Biochemist: This site mixes greasy helical surface with small hydroxyl groups and charged side chains, so a binder must cover hydrocarbon without stranding polar atoms. The target is the Retrotransposon Copia-like N-terminal domain-containing protein from Pyrus ussuriensis x Pyrus communis: MSNLNKLDFTTLEVSGRNYLKWVQDVKLHLIAKNLHPTIEDETNNPVGRAEKSTAMIFIRRHIHDALQTEYLAEEDPRALWVALADHFDH

The starting antibody Fv, numbered sequentially along each chain, is: VH: QVQLVQSGAEVKKPGASVKVSCKASGYQSKSIVIEWVRQAPRQGLEWMGEISYSKGKTRLNQKFKDRVTMTRDTSTSTVYMELSSLRSEDTAVYYCARRTFDGAFDYWGQGTLVTVSS VL: DIVMTQTPLSLSVTPGQPASISCRSSQSLLHGFGISFLYWYLHKPGQPPQLLIYEGQIDRSGVPDRFSGSGSGTDFTLKISRVEAEDVGVYYCMQFFNDPPTFGGGTKVEIK

This is the structural model for those sequences.
Amino acid sequence: MSNLNKLDFTTLEVSGRNYLKWVQDVKLHLIAKNLHPTIEDETNNPVGRAEKSTAMIFIRRHIHDALQTEYLAEEDPRALWVALADHFDH
Amino acid sequence: QVQLVQSGAEVKKPGASVKVSCKASGYQSKSIVIEWVRQAPRQGLEWMGEISYSKGKTRLNQKFKDRVTMTRDTSTSTVYMELSSLRSEDTAVYYCARRTFDGAFDYWGQGTLVTVSS
Amino acid sequence: DIVMTQTPLSLSVTPGQPASISCRSSQSLLHGFGISFLYWYLHKPGQPPQLLIYEGQIDRSGVPDRFSGSGSGTDFTLKISRVEAEDVGVYYCMQFFNDPPTFGGGTKVEIK
């Protein structure tokens, strides 16, 4: 049986030292599933509920557990994406 | 933490309308979505629709589209579901619930019994 | 609409014994990254329905570890490793793969 819980790449570290690589890895995987619009401004390309849910679950699987707790209140993948950028993007 | 408190039980005649309230507390007000689900006696759960609290945008089950209206009052953190042209088969417990980003209904109100009788 | 079929309709279980509830969807609930949009709820007597488990759930606090879910695409199972008196109620599966979200017909679990 394939390991459905296996991570596709290293989780975002609390320090943020791997932030830029993590961003590249997340974007690559979202693009491969036609989910990149879920983290973009959706003014001209609205995204469905299931797509947002899928992207959010994927992103949260790839952040450190301590960061999971810090961002539990975020309900939208774009909002989470921006919050992480505000915190870690240098 | 999150609490959803609904208005009290109602008894209505066929042809009337009912408006059930759901007041939310203990949560962040960003992208909050409230779902409405009912359960008739001896039946399962049936989705009626949802309302985005922050934007007032609704999505309705086509079965109820002509008879249901959902609104919100941002000043009181309350959403409303109004069902018109009531029939006896509309007798049910009506629940509001919060929807999470992943589609789960994680907190439910206590339910509002609406009885439609002649 | 996606039709959700639950079996059995009812289940009478000796305390401490396992229970298994099946849920089938009329079409696949599987989305990208191997995520299926299937949710389990328990409706205890005198209480509103409560969320139990679903795939991709991050926070399971408040859910006993005796509850587990498994399945793929269209066939899903909820297992209770050791049924307790507090587990009595009607169990529902729900899909939210597309609109409208739809529920299974329910499985009533009783002791004895």

Structural biologist: Every structure and outcome here is inferred from computed predictions rather than measured. Residues without a heavy-chain or light-chain label are the target's, and the template is the best design so far.

Biochemist: Light-chain H31 touches A50 and E51 and hydrogen-bonds to T54; light-chain I35 meets T54 and I57. Tighter or looser binding after light-chain H31→Y + I35→Y?

Structural biologist: Far looser, as predicted. No reliable pose emerges, so crowding by two tyrosines is only a guess.

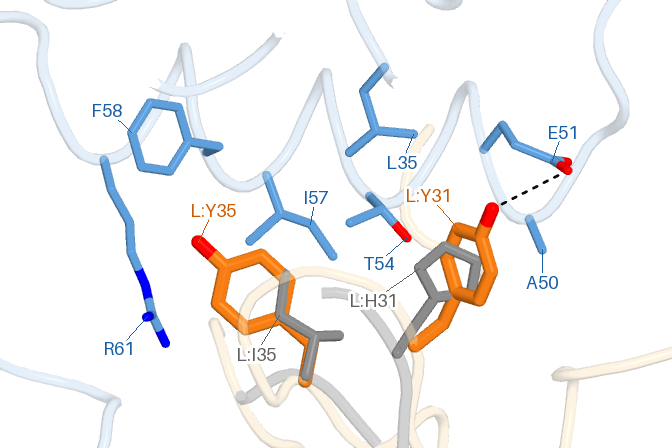
Light-chain H31→Y + I35→Y near T54 and I57, with old side chains gray, new ones orange and target residues blue. These views use one predicted model apiece and draw its polar contacts as dashes; the description keeps to bonds found in a majority of the models.

Biochemist: In which direction does light-chain H31→F + D59→R push binding? The histidine bonds to T54; the aspartate has no steady contact.

Structural biologist: Downward, in the model. The pose is uncertain, leaving the cause open.

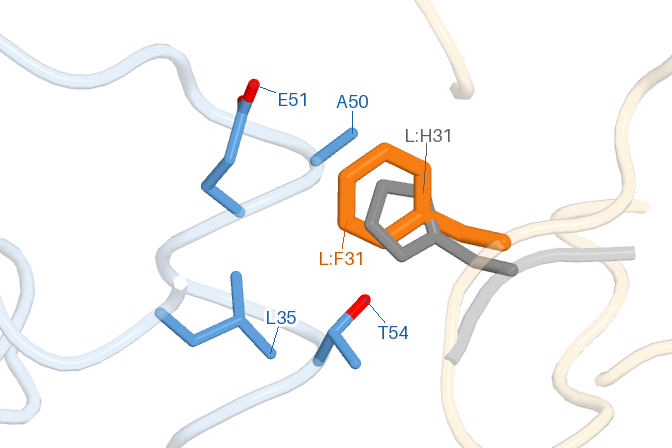
Light-chain H31→F beside A50, E51 and T54.

Biochemist: Heavy-chain R59 sits near like-charged R49, heavy-chain D102 touches I57, and light-chain F33 nestles among H29, L30, K33, L35, T54 and F58. Does heavy-chain R59→Q + D102→Q + light-chain F33→Q hold the target more firmly than the template?

Structural biologist: No, the predicted hold is much weaker. There is no dependable pose, but glutamine probably suits that largely hydrophobic pocket poorly.

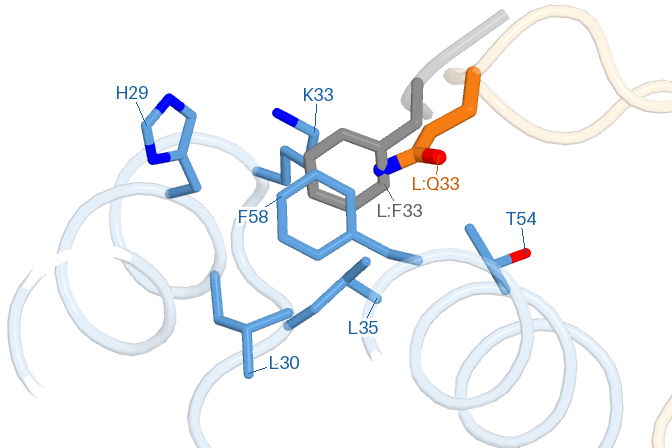
Light-chain F33→Q among L30, L35 and F58.

Biochemist: Heavy-chain R99 grazes R49, and light-chain F37 covers A50, S53 and T54. Tighter or looser after heavy-chain R99→Y + light-chain F37→S?

Structural biologist: Looser, by prediction. Serine may leave the helix uncovered, though the placement is too uncertain to tell.

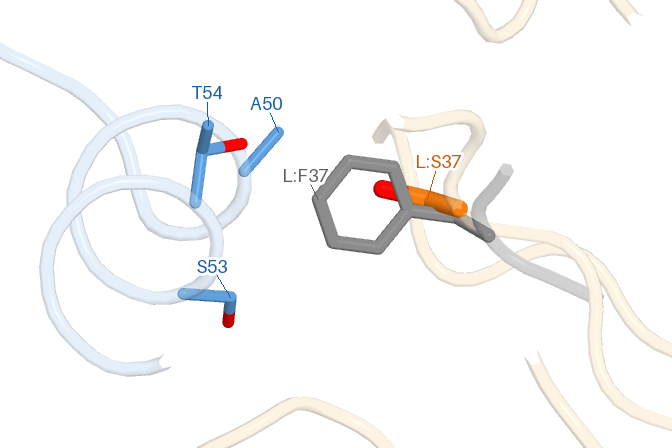
Light-chain F37→S by A50, S53 and T54.

Biochemist: Heavy-chain F101 lies against M56, R60 and E75, its backbone bonding to S53. Light-chain I35 still meets I57. Which way does heavy-chain F101→L + light-chain I35→R push binding?

Structural biologist: Steeply downward, as computed. No trustworthy pose results; a charge against hydrophobic I57 could be costly.

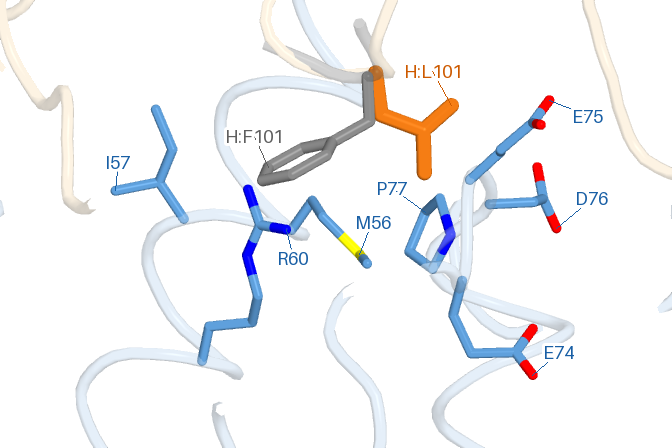
Heavy-chain F101→L near M56, R60 and E75.

Biochemist: Heavy-chain D102→T + light-chain F37→H replaces the aspartate on I57 and the ring over A50, S53 and T54. Is the target held more firmly?

Structural biologist: Yes, in the prediction, and this becomes the template. Threonine keeps I57 and adds a backbone hydrogen bond to S53, while histidine bonds to R49 and T54. Removing charge beside I57 and pairing polar groups may both help.

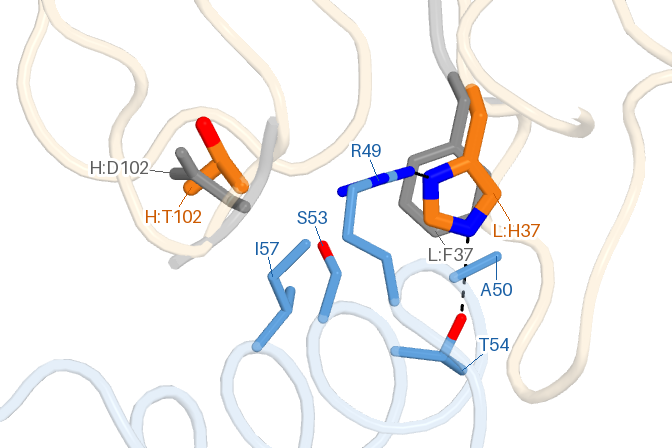
Heavy-chain D102→T + light-chain F37→H around R49, S53, T54 and I57.

Biochemist: Tighter or looser after heavy-chain F101→L + T102→S + light-chain Y39→F? The first two touch S53 and I57; the tyrosine brushes R49.

Structural biologist: Neither, really, as modelled, so the template stays. Both new heavy-chain residues bond to R49 through their backbones, perhaps offsetting its lost bond with light-chain H37.

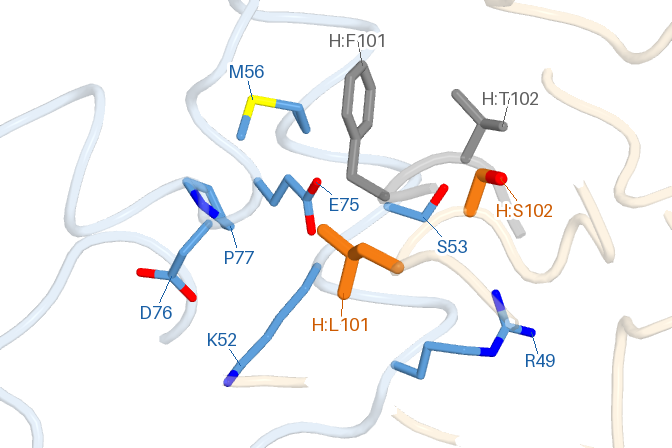
Heavy-chain F101→L + T102→S near R49, K52 and S53.

Biochemist: Where does heavy-chain F101→Y + T102→P push binding? Both old CDR-H3 residues contact I57 and make backbone bonds to S53.

Structural biologist: Upward, by prediction, giving a new template. The pose shifts: tyrosine rests on I57 and R60, proline on S53, M56 and I57, and heavy-chain E50 gains a salt bridge to R49. Proline may stiffen the loop while covering hydrocarbon, repaying the lost S53 bonds.

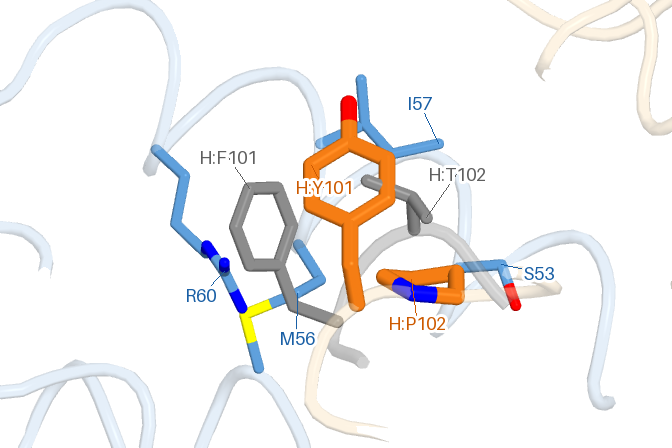
Heavy-chain F101→Y + T102→P by M56, I57 and R60, with the old binder laid onto the new pose.

Biochemist: Heavy-chain R98 has no steady contact, light-chain G32 skims T54, and light-chain P101 touches R49. Does heavy-chain R98→G + light-chain G32→P + P101→V bind more firmly?

Structural biologist: Yes, more firmly in the model, and all three carry forward. Proline reaches K33 and L35, valine keeps R49, and light-chain H31 regains its T54 bond. A better-seated CDR-L1 is plausible, though no replacement is isolated.

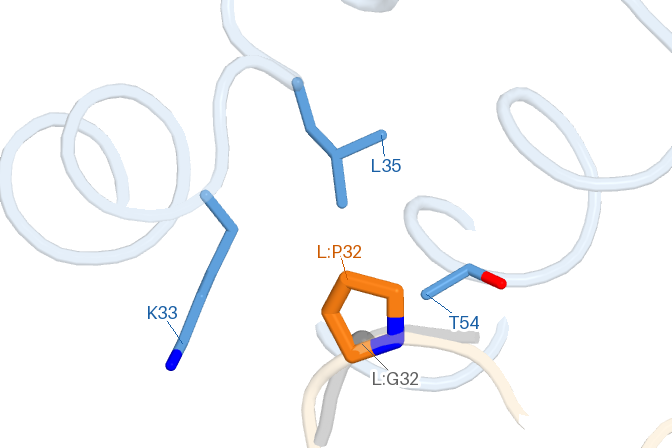
Light-chain G32→P beside K33, L35 and T54.

Biochemist: Heavy-chain K55 grazes D76 and A79, heavy-chain T100 contacts R60 and L72, and light-chain H37 touches S53 and bonds to T54. Tighter or looser after heavy-chain K55→L + T100→W + light-chain H37→Y?

Structural biologist: Looser, as computed. Tryptophan keeps threonine's contacts. Tyrosine still bonds to T54 but reaches I57, possibly displacing light-chain E55, which loses I57 and its salt bridge to R61.

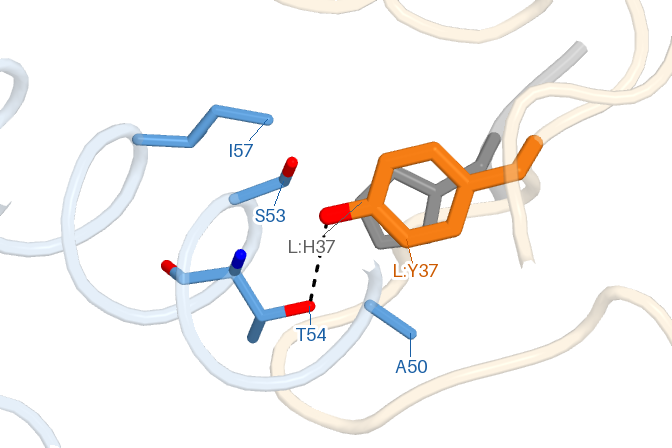
Light-chain H37→Y near S53, T54 and I57.

Biochemist: Which way does light-chain H37→F + F97→L move binding? The histidine bonds to T54; the old phenylalanine touches A50 and bonds with it backbone to backbone.

Structural biologist: Downward, the prediction says. Both replacements still touch the helix, but both hydrogen bonds vanish, which may contribute.

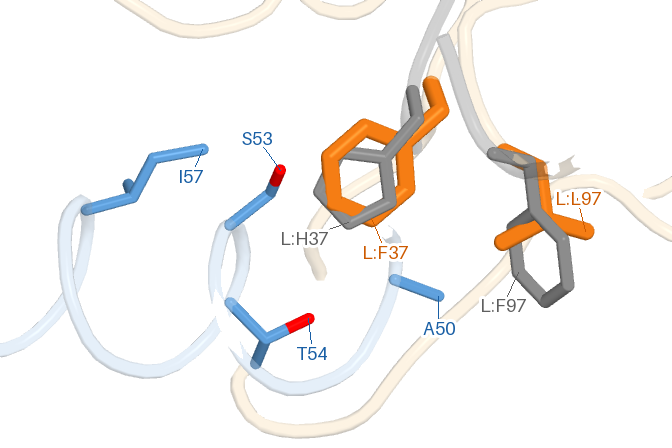
Light-chain H37→F + F97→L along A50, S53 and T54.

Biochemist: Heavy-chain S31 rests on A73, and heavy-chain R59 is near R49. Is the hold firmer with heavy-chain S31→G + R59→T?

Structural biologist: No, the expected hold is about as firm, and the template stands. Glycine only brushes A73 and E75, while threonine removes a like-charge pairing. These effects may be small or cancel.

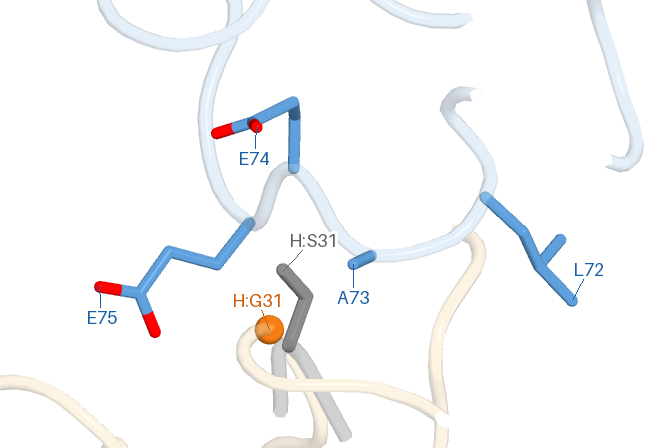
Heavy-chain S31→G near A73 and E75.

Biochemist: Heavy-chain E50 pairs with R49, and light-chain F33 fills its pocket, its backbone bonding to R61. Tighter or looser after heavy-chain E50→W + light-chain F33→M?

Structural biologist: Much looser, as modelled. Methionine keeps the pocket contacts without the R61 bond, and tryptophan lies against E75. Losing the R49 salt bridge is a likely contributor.

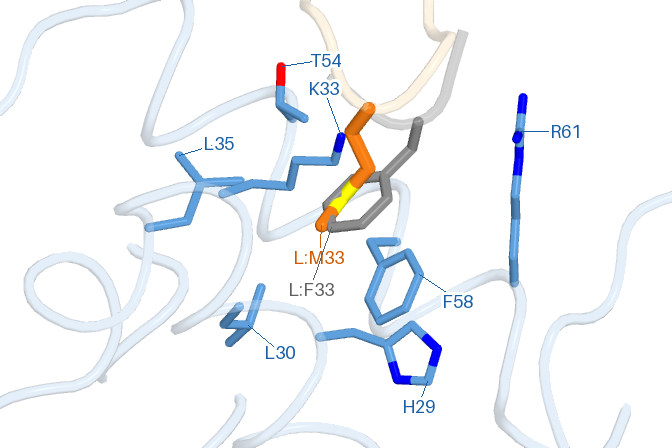
Light-chain F33→M among L30, F58 and R61.

Biochemist: Where does heavy-chain K55→Q + light-chain F33→I send binding? It replaces the lysine skimming D76 and A79, and that same pocket ring.

Structural biologist: Downward, by prediction. Isoleucine retains only K33, L35 and F58, and light-chain H31 loses its T54 bond. The shorter, branched side chain probably underfills the pocket.

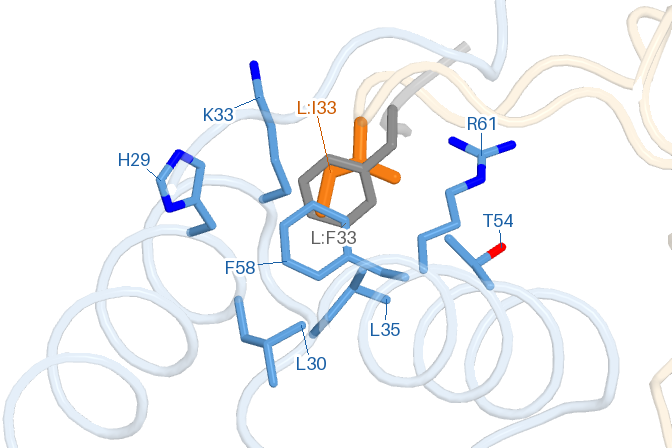
Light-chain F33→I among K33, L35 and F58.

Biochemist: Heavy-chain S52 lacks a steady partner, while heavy-chain P102 covers S53, M56 and I57. Does the candidate with heavy-chain S52→R + P102→T hold more firmly?

Structural biologist: No, less firmly, as computed. Arginine pairs with E75 but approaches K52. Threonine bonds to S53 through its backbone, apparently too little to replace proline's packing, and heavy-chain T100 loses R60 and L72.

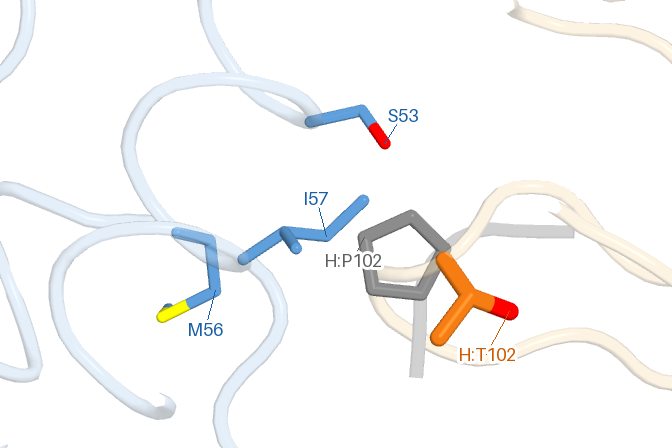
Heavy-chain P102→T by S53, M56 and I57.

Biochemist: Tighter or looser after heavy-chain R59→G + light-chain H31→M + H37→L? The arginine neighbors R49, and both histidines bond to T54.

Structural biologist: Neither, really, in the model, so the template remains. Methionine covers A50, E51 and T54; leucine covers A50 and S53. Both T54 bonds go, perhaps balanced by packing and reduced repulsion.

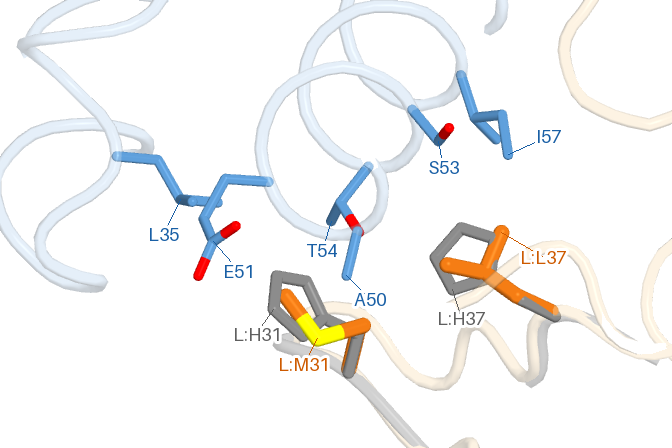
Light-chain H31→M + H37→L around A50, S53 and T54.

Biochemist: Which candidate is best overall?

Structural biologist: The one carrying heavy-chain R98→G + F101→Y + D102→P and light-chain G32→P + F37→H + P101→V, confidently posed and predicted to bind far better than the start: VH: QVQLVQSGAEVKKPGASVKVSCKASGYQSKSIVIEWVRQAPRQGLEWMGEISYSKGKTRLNQKFKDRVTMTRDTSTSTVYMELSSLRSEDTAVYYCAGRTYPGAFDYWGQGTLVTVSS VL: DIVMTQTPLSLSVTPGQPASISCRSSQSLLHPFGISHLYWYLHKPGQPPQLLIYEGQIDRSGVPDRFSGSGSGTDFTLKISRVEAEDVGVYYCMQFFNDPVTFGGGTKVEIK

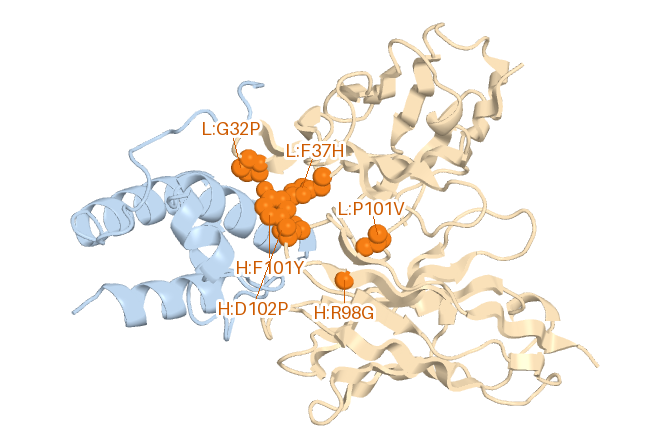
The final complex, with the target pale blue, the binder pale orange and changed side chains as orange spheres.

Biochemist: So what does this target want?

Structural biologist: The predictions favor phenylalanine at light-chain 33 for the pocket around L30 and F58, with proline just before it, and tyrosine and proline at heavy-chain 101 and 102 over I57. They favor acids facing the arginines: heavy-chain E50 and light-chain D99 for R49, light-chain E55 for R61. Histidines at light-chain 31 and 37 suit T54, although methionine and leucine are tolerated in one combination.

Since replacements always come in groups, the warnings are tentative: avoid giving up the pocket ring or the salt bridges, putting bulk or charge at light-chain 35, or placing larger aromatic rings at light-chain 31 and 37.